The target is an ankyrin repeat protein from Rhodobacterales, with this sequence: MSNTDKKLNPQDKDPDIFHAAETNDVAEMLAALAAGQSLSTPHRKQLDMTPVHIAAAKHSNDFLAAAAQQEGFDPWITDANERVAMDHAQAFNNERGKQILFDTMYDDLKPDPSRLDYTDNEPSEFYLE

The starting design is an 87-residue minibinder: NYLESRARELRAIVDEIREDFPSVAETPSFRKFARIVEKEEERARAAAARGSGSPPRRRRLERESADAVLAYGRMLLEKARELARAQ

The site on the target combines helical residues, including M86, D87, Q90, F102 and M105, with loop residues such as W76, R83 and much of the stretch from Y106 to D112. The binder lays helix 4 across the helical part and on to target Y106 and L109. Helix 3 meets target W76, Y106 and D108, while helix 2 lies beside target D112.

Each candidate makes one change to the current lead, the best design so far. All structures and binding effects described here come from computation, and none has been measured.

## Candidate 1: E64F

Scoring E64F suggests much poorer binding to the target. In the starting design, E64 on binder helix 4 forms a salt bridge with target R83. With phenylalanine there, the binder cannot be placed reliably. A likely reason is that the neutral ring removes the charge pairing that helps position this part of the helix.

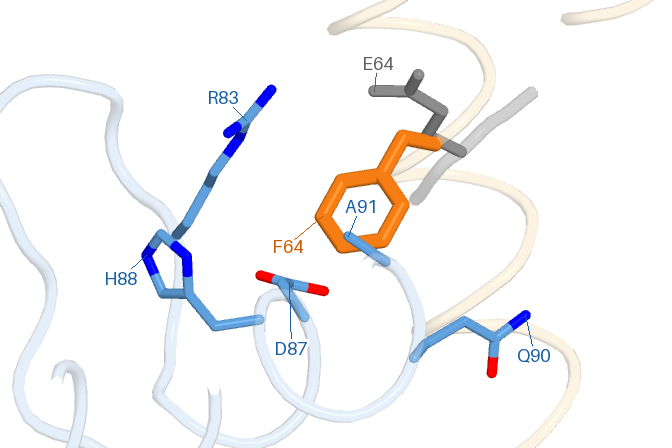
The E64F change, with the old side chain in gray, the new one in orange, and target residues including R83, D87 and Q90 in blue. Dashes in these pictures mark polar contacts in a single prediction; the text goes by what most predictions agree on, which may be fewer bonds.

## Candidate 2: S29G

Should the binder carry S29G, its affinity is predicted to fall sharply. S29, on helix 3, rests against target Y106 and hydrogen-bonds to target D108 and the backbone of M105. The variant has no dependable docked arrangement. Glycine leaves no side chain to meet the tyrosine and makes the backbone more flexible, either of which could explain the loss.

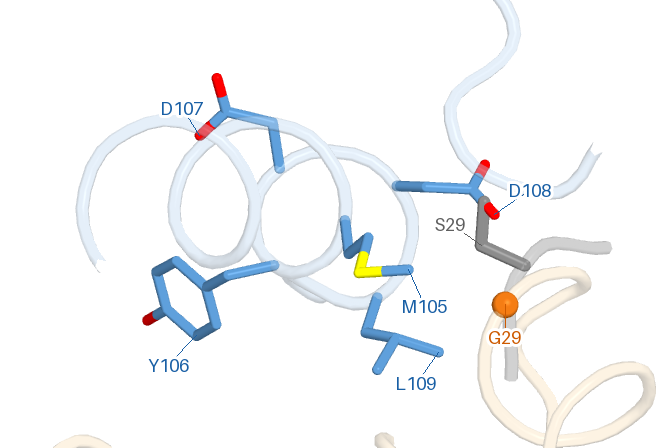
The S29G change beside target residues M105 through L109.

## Candidate 3: K32V

The K32V variant's computed affinity decreases greatly. K32, on helix 3, lies against target W76, and with valine the model of the complex becomes uncertain. Lysine's long hydrocarbon stem can cover an aromatic ring, whereas valine is probably too short and is also less suited to a helix.

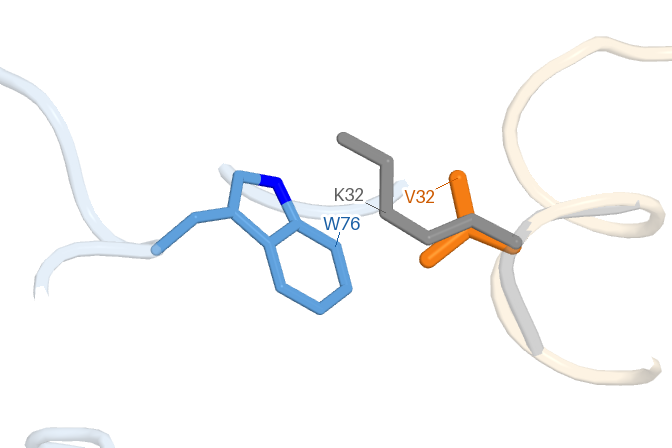
The K32V variant laid onto the earlier design's pose, beside target W76.

## Candidate 4: V24Y

When V24Y is introduced, the modelled complex is far weaker. V24, on helix 2, only grazes target L109, K110 and D112. Tyrosine offers more surface, yet no trustworthy pose results. The large ring may crowd the target loop or disturb the binder's own packing.

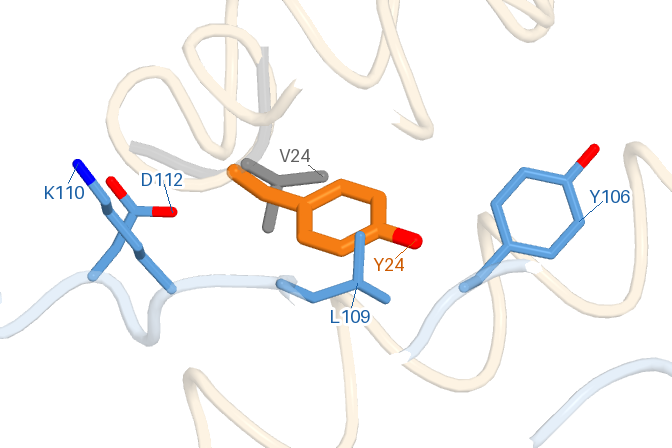
The V24Y variant overlaid on the earlier design's pose, with target Y106, L109, K110 and D112.

## Candidate 5: S29W

The S29W variant is predicted to be a much worse binder than the current lead, which is still the starting design. Serine fits closely among target M105, Y106 and D108, and replacing it with tryptophan leaves the binding geometry unresolved. Taken with the glycine result, this suggests that the position needs a side chain, but a small one.

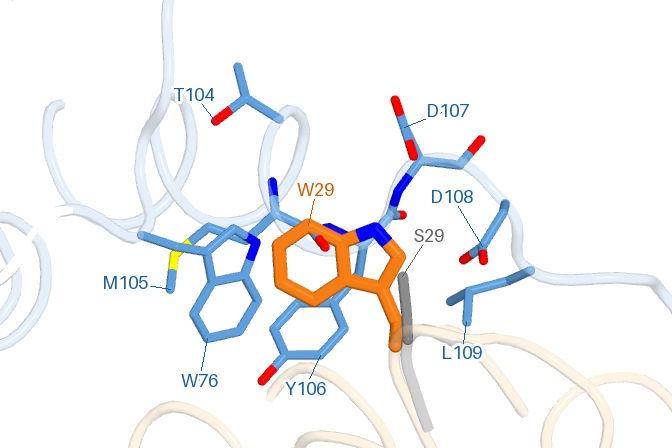
The S29W variant placed on the earlier design's pose, with target W76 and T104 through L109.

## Candidate 6: I36R

Scoring I36R suggests much better binding to the target. I36, on helix 3, contacts target W76, while arginine instead reaches target D87 and forms a salt bridge. The binder shifts, bringing its Y72 against target W76, F102 and M105. Binder S23 gives up its contact with target K110 and its hydrogen bonds to D112.

The new charge pair and the added packing plausibly outweigh those losses at the edge of the site. I36R is carried forward in the current lead.

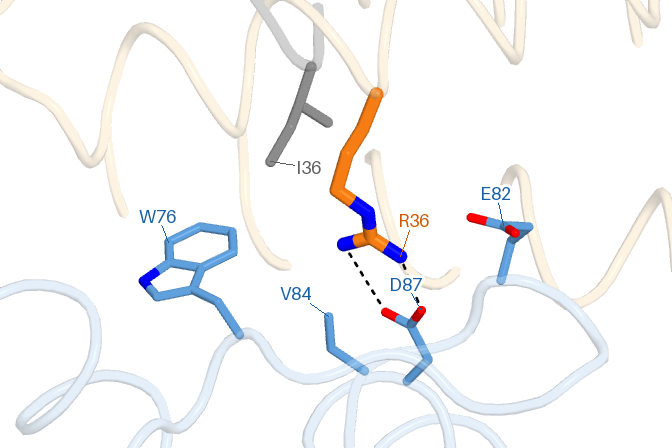
The I36R change among target W76, E82, V84 and D87.

## Candidate 7: K79V

Should the binder carry K79V, its affinity is expected to drop steeply. In the current lead, K79 on helix 4 lies along target F102 and Y106. Valine keeps only the tyrosine contact, and binder A71 also parts from target Q90. As at binder position 32, a short, branched side chain seems a poor substitute for lysine's reach.

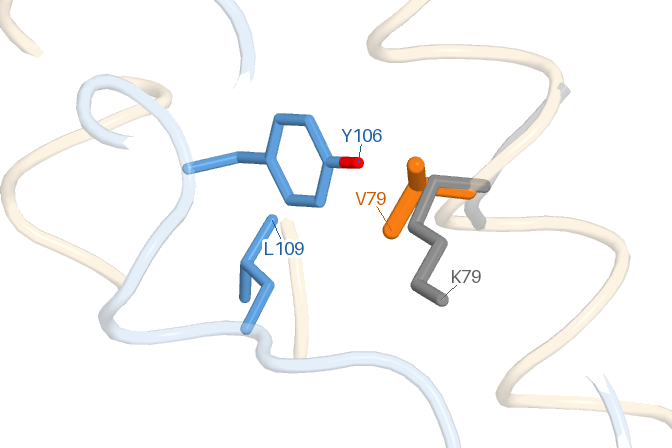
The K79V change near target Y106 and L109, with the old binder laid onto the new pose.

## Candidate 8: K79H

The K79H variant's predicted affinity decreases greatly. Histidine touches target F102 and Y106, just as lysine does, while farther away binder S29 loses a hydrogen bond to target D108. These contacts do not readily explain so large a drop. Keeping the same neighbors evidently does not make two side chains equivalent.

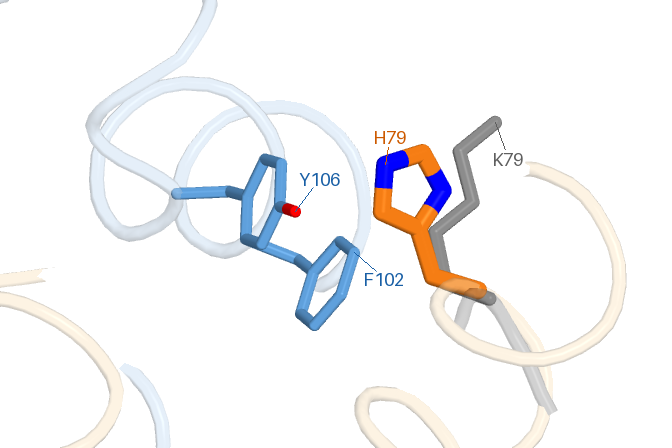
The K79H change beside target F102 and Y106, with the old binder overlaid on the new pose.

## Candidate 9: K79M

When K79M is introduced, the complex is predicted to be far weaker. Methionine is long and flexible enough to imitate lysine's packing against target F102 and Y106, yet the variant finds no convincing placement. Length alone therefore seems insufficient. All three replacements lack lysine's full positive charge, which may matter on this acidic target even without a salt bridge. The current lead keeps K79.

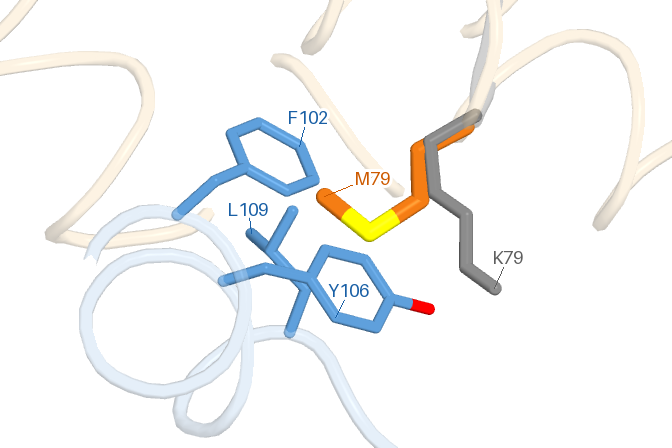
The K79M variant laid onto the earlier design's pose, with target F102, Y106 and L109.

## Candidate 10: M75W

The M75W variant is computed to be a far worse binder than the current lead. M75, on helix 4, nestles against target K98, Q99 and F102. With tryptophan, no reliable complex emerges. Methionine can bend to follow an uneven surface, and a rigid double ring probably cannot fit the same space.

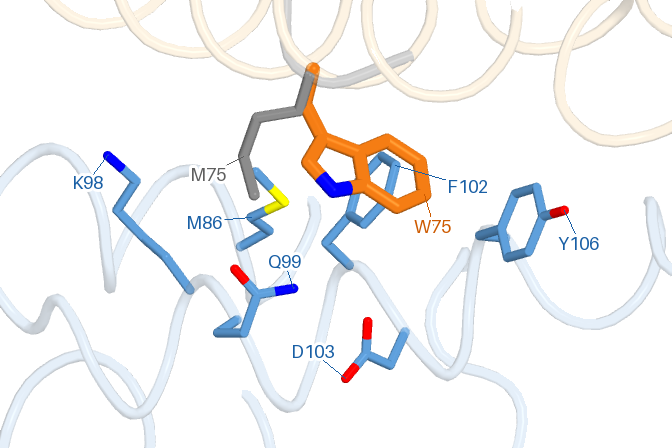
The M75W variant set on the earlier design's pose, with target residues including M86, K98, Q99 and F102.

## Candidate 11: V24N

Scoring V24N suggests much poorer binding. In the current lead, V24 on helix 2 just brushes target L109. Asparagine packs against that leucine and hydrogen-bonds to the backbone of target K110. The binder also moves, so that its S23 backbone bonds to target D112, its T27 meets target D108, and its L76 meets target L109.

These gains do not account for the result. Perhaps valine supports the binder's own fold in a way that neither asparagine nor tyrosine can.

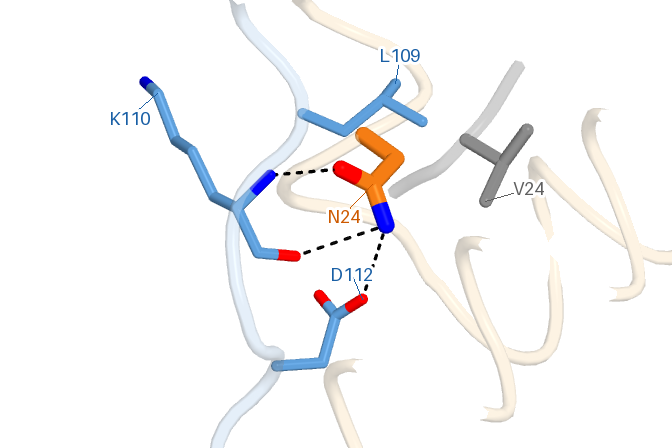
The V24N change next to target L109, K110 and D112.

## Candidate 12: A68Y

Should the binder carry A68Y, a large fall in affinity is predicted. A68, on helix 4, sits against target D87 and Q90, and the tyrosine variant cannot be docked with confidence. When even alanine's methyl group touches the target, the two backbones are close, so a bulky ring probably pushes them apart.

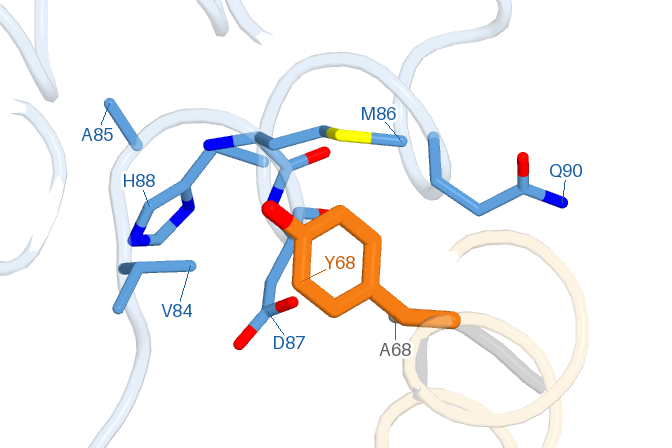
The A68Y variant overlaid on the earlier design's pose, with target V84 through H88 and Q90.

## Candidate 13: R36E

The R36E variant's modelled affinity decreases sharply. R36 pairs with target D87, and reversing its charge leaves the binder without a well-defined pose. Glutamate would face an acidic patch formed by target D87 and E82, making repulsion a likely cause. Of the hydrophobic, positive and negative side chains tried here, the positive one fares best, and R36 stays.

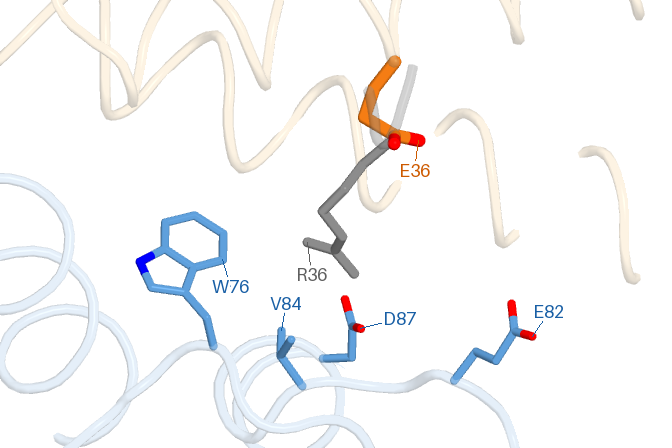
The R36E change with target W76, E82, V84 and D87.

## Candidate 14: Y72E

When Y72E is introduced, the predicted complex is tighter. Y72, on helix 4, contacts target W76, M86, F102 and M105. Glutamate retains only M86 from that group, but packs against target Y106 and hydrogen-bonds to it. Elsewhere, binder S23, T27 and S29 gain contacts with target K110, D108 and Y106, respectively. Binder S29 loses its bond to the target M105 backbone, and binder K79 leaves target Y106.

The new hydrogen bond and the adjusted packing may compensate for both the lost ring and the placement of a negative charge close to target D87. Y72E joins I36R in the current lead.

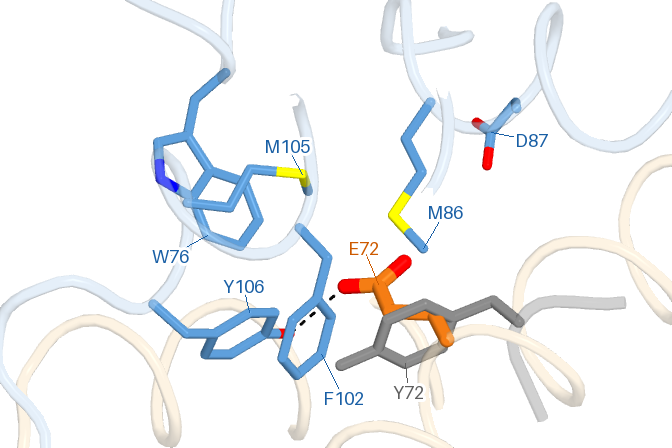
The Y72E change among target W76, M86, D87, F102, M105 and Y106.

## Candidate 15: S29A

The S29A variant is predicted to be about as good a binder as the current lead. Alanine still touches target Y106 but lacks serine's hydrogen bonds to target D108. Binder V24 gains contact with target L109, while binder S23 and F33 lose target K110 and Y106, respectively. In this lead at least, a small side chain appears more important than the hydrogen bonds. With no clear gain, S29 is retained.

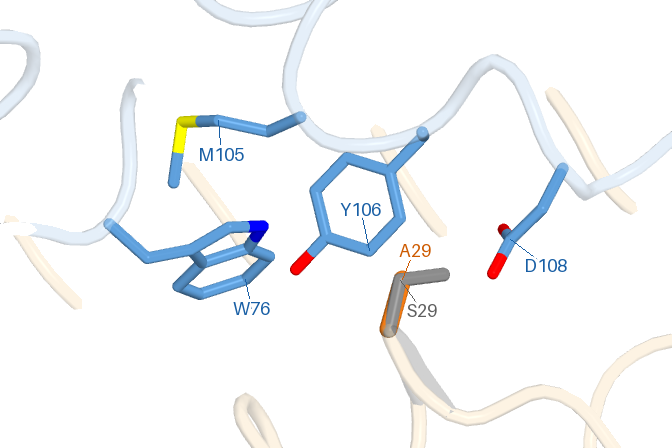
The S29A change near target W76, M105, Y106 and D108, with the old binder laid onto the new pose.

## Candidate 16: S23D

Scoring S23D suggests essentially unchanged binding. S23, on helix 2, touches target K110 and hydrogen-bonds to target D112, whereas aspartate makes no lasting contact. Binder V24 picks up target L109 as binder L76 and K79 lose it, and binder Q87 separates from target P111. Serine's bonds at this edge probably contribute little, since water can offer similar ones. The change is not kept.

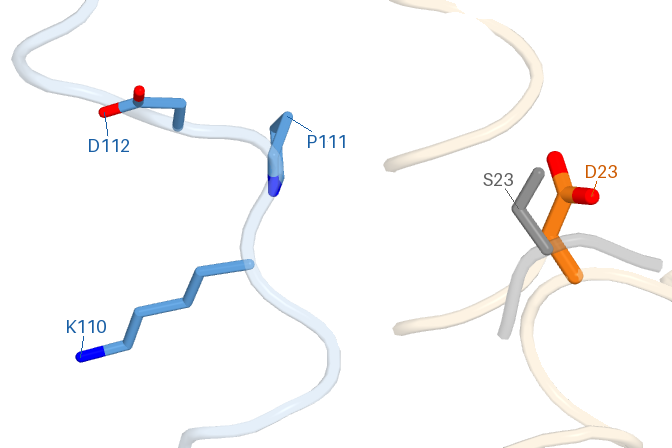
The S23D change beside target K110, P111 and D112.

## Candidate 17: D67A

Should the binder carry D67A, its affinity is expected to hold roughly steady. D67, on helix 4, only skims target Q90. Alanine has no persistent partner, and the other contacts are unaffected. This position appears to lie outside the working interface, and the current lead stands.

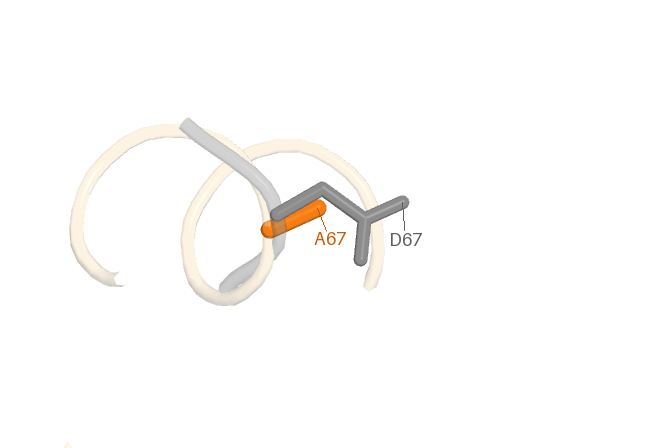
The D67A change, with no target residue close enough to be drawn.

## Candidate 18: P22H

The P22H variant's computed affinity is about the same as the current lead's. P22, on helix 2, makes glancing contact with target D112, and histidine does not consistently reach the target. Binder V24 gains target L109 and binder S29 bonds to the target M105 backbone, while binder S23 and L76 lose target K110 and L109, respectively. These exchanges seem to balance, and P22 stays.

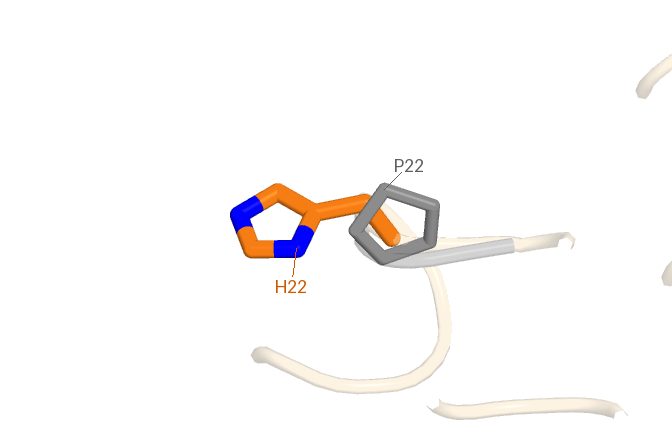
The P22H change, with the old binder laid onto the new pose and no target residue near enough to be drawn.

## The best design and what the target favors

The best design in the series carries I36R and Y72E and is predicted to bind far better than the start, with a confidently modelled interface. Its sequence is: NYLESRARELRAIVDEIREDFPSVAETPSFRKFARRVEKEEERARAAAARGSGSPPRRRRLERESADAVLAEGRMLLEKARELARAQ

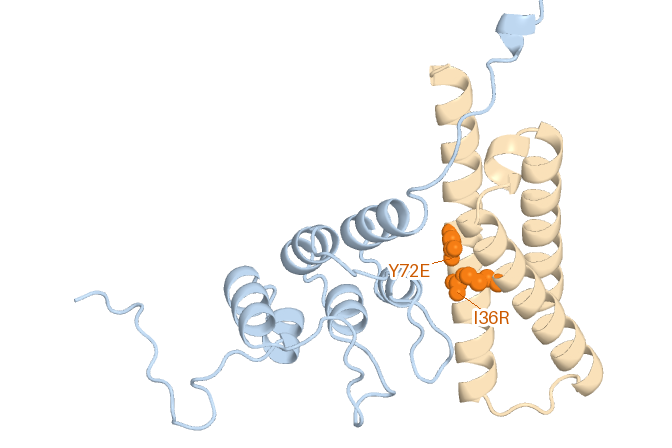
The whole final complex, with the target in pale blue, the binder in pale orange, and the side chains changed by I36R and Y72E as orange spheres.

On binder helix 3, the predictions favor arginine at 36 to pair with target D87, a long lysine at 32 against target W76, and a small serine or alanine at 29 beside target Y106. Binder R43 also forms a salt bridge with target E82, although no candidate tests it.

On helix 4, they favor a small alanine at 68, glutamate at 72 to hydrogen-bond with target Y106, and a flexible methionine at 75 and lysine at 79 against target F102. Binder L76 and L83, both untested, extend the hydrophobic contact over target L109. Binder E64 and, on helix 2, V24 are also worth keeping: neither is a steady contact in the final model, but each replacement tried is predicted to bind much worse.

The predictions argue against aromatic bulk at binder positions 24, 29, 64, 68 and 75, and against asparagine at 24, glycine at 29, valine at 32, a negative charge at 36, or loss of the lysine at 79. The peripheral positions 22, 23 and 67 each tolerate the change tried, with no predicted gain in binding.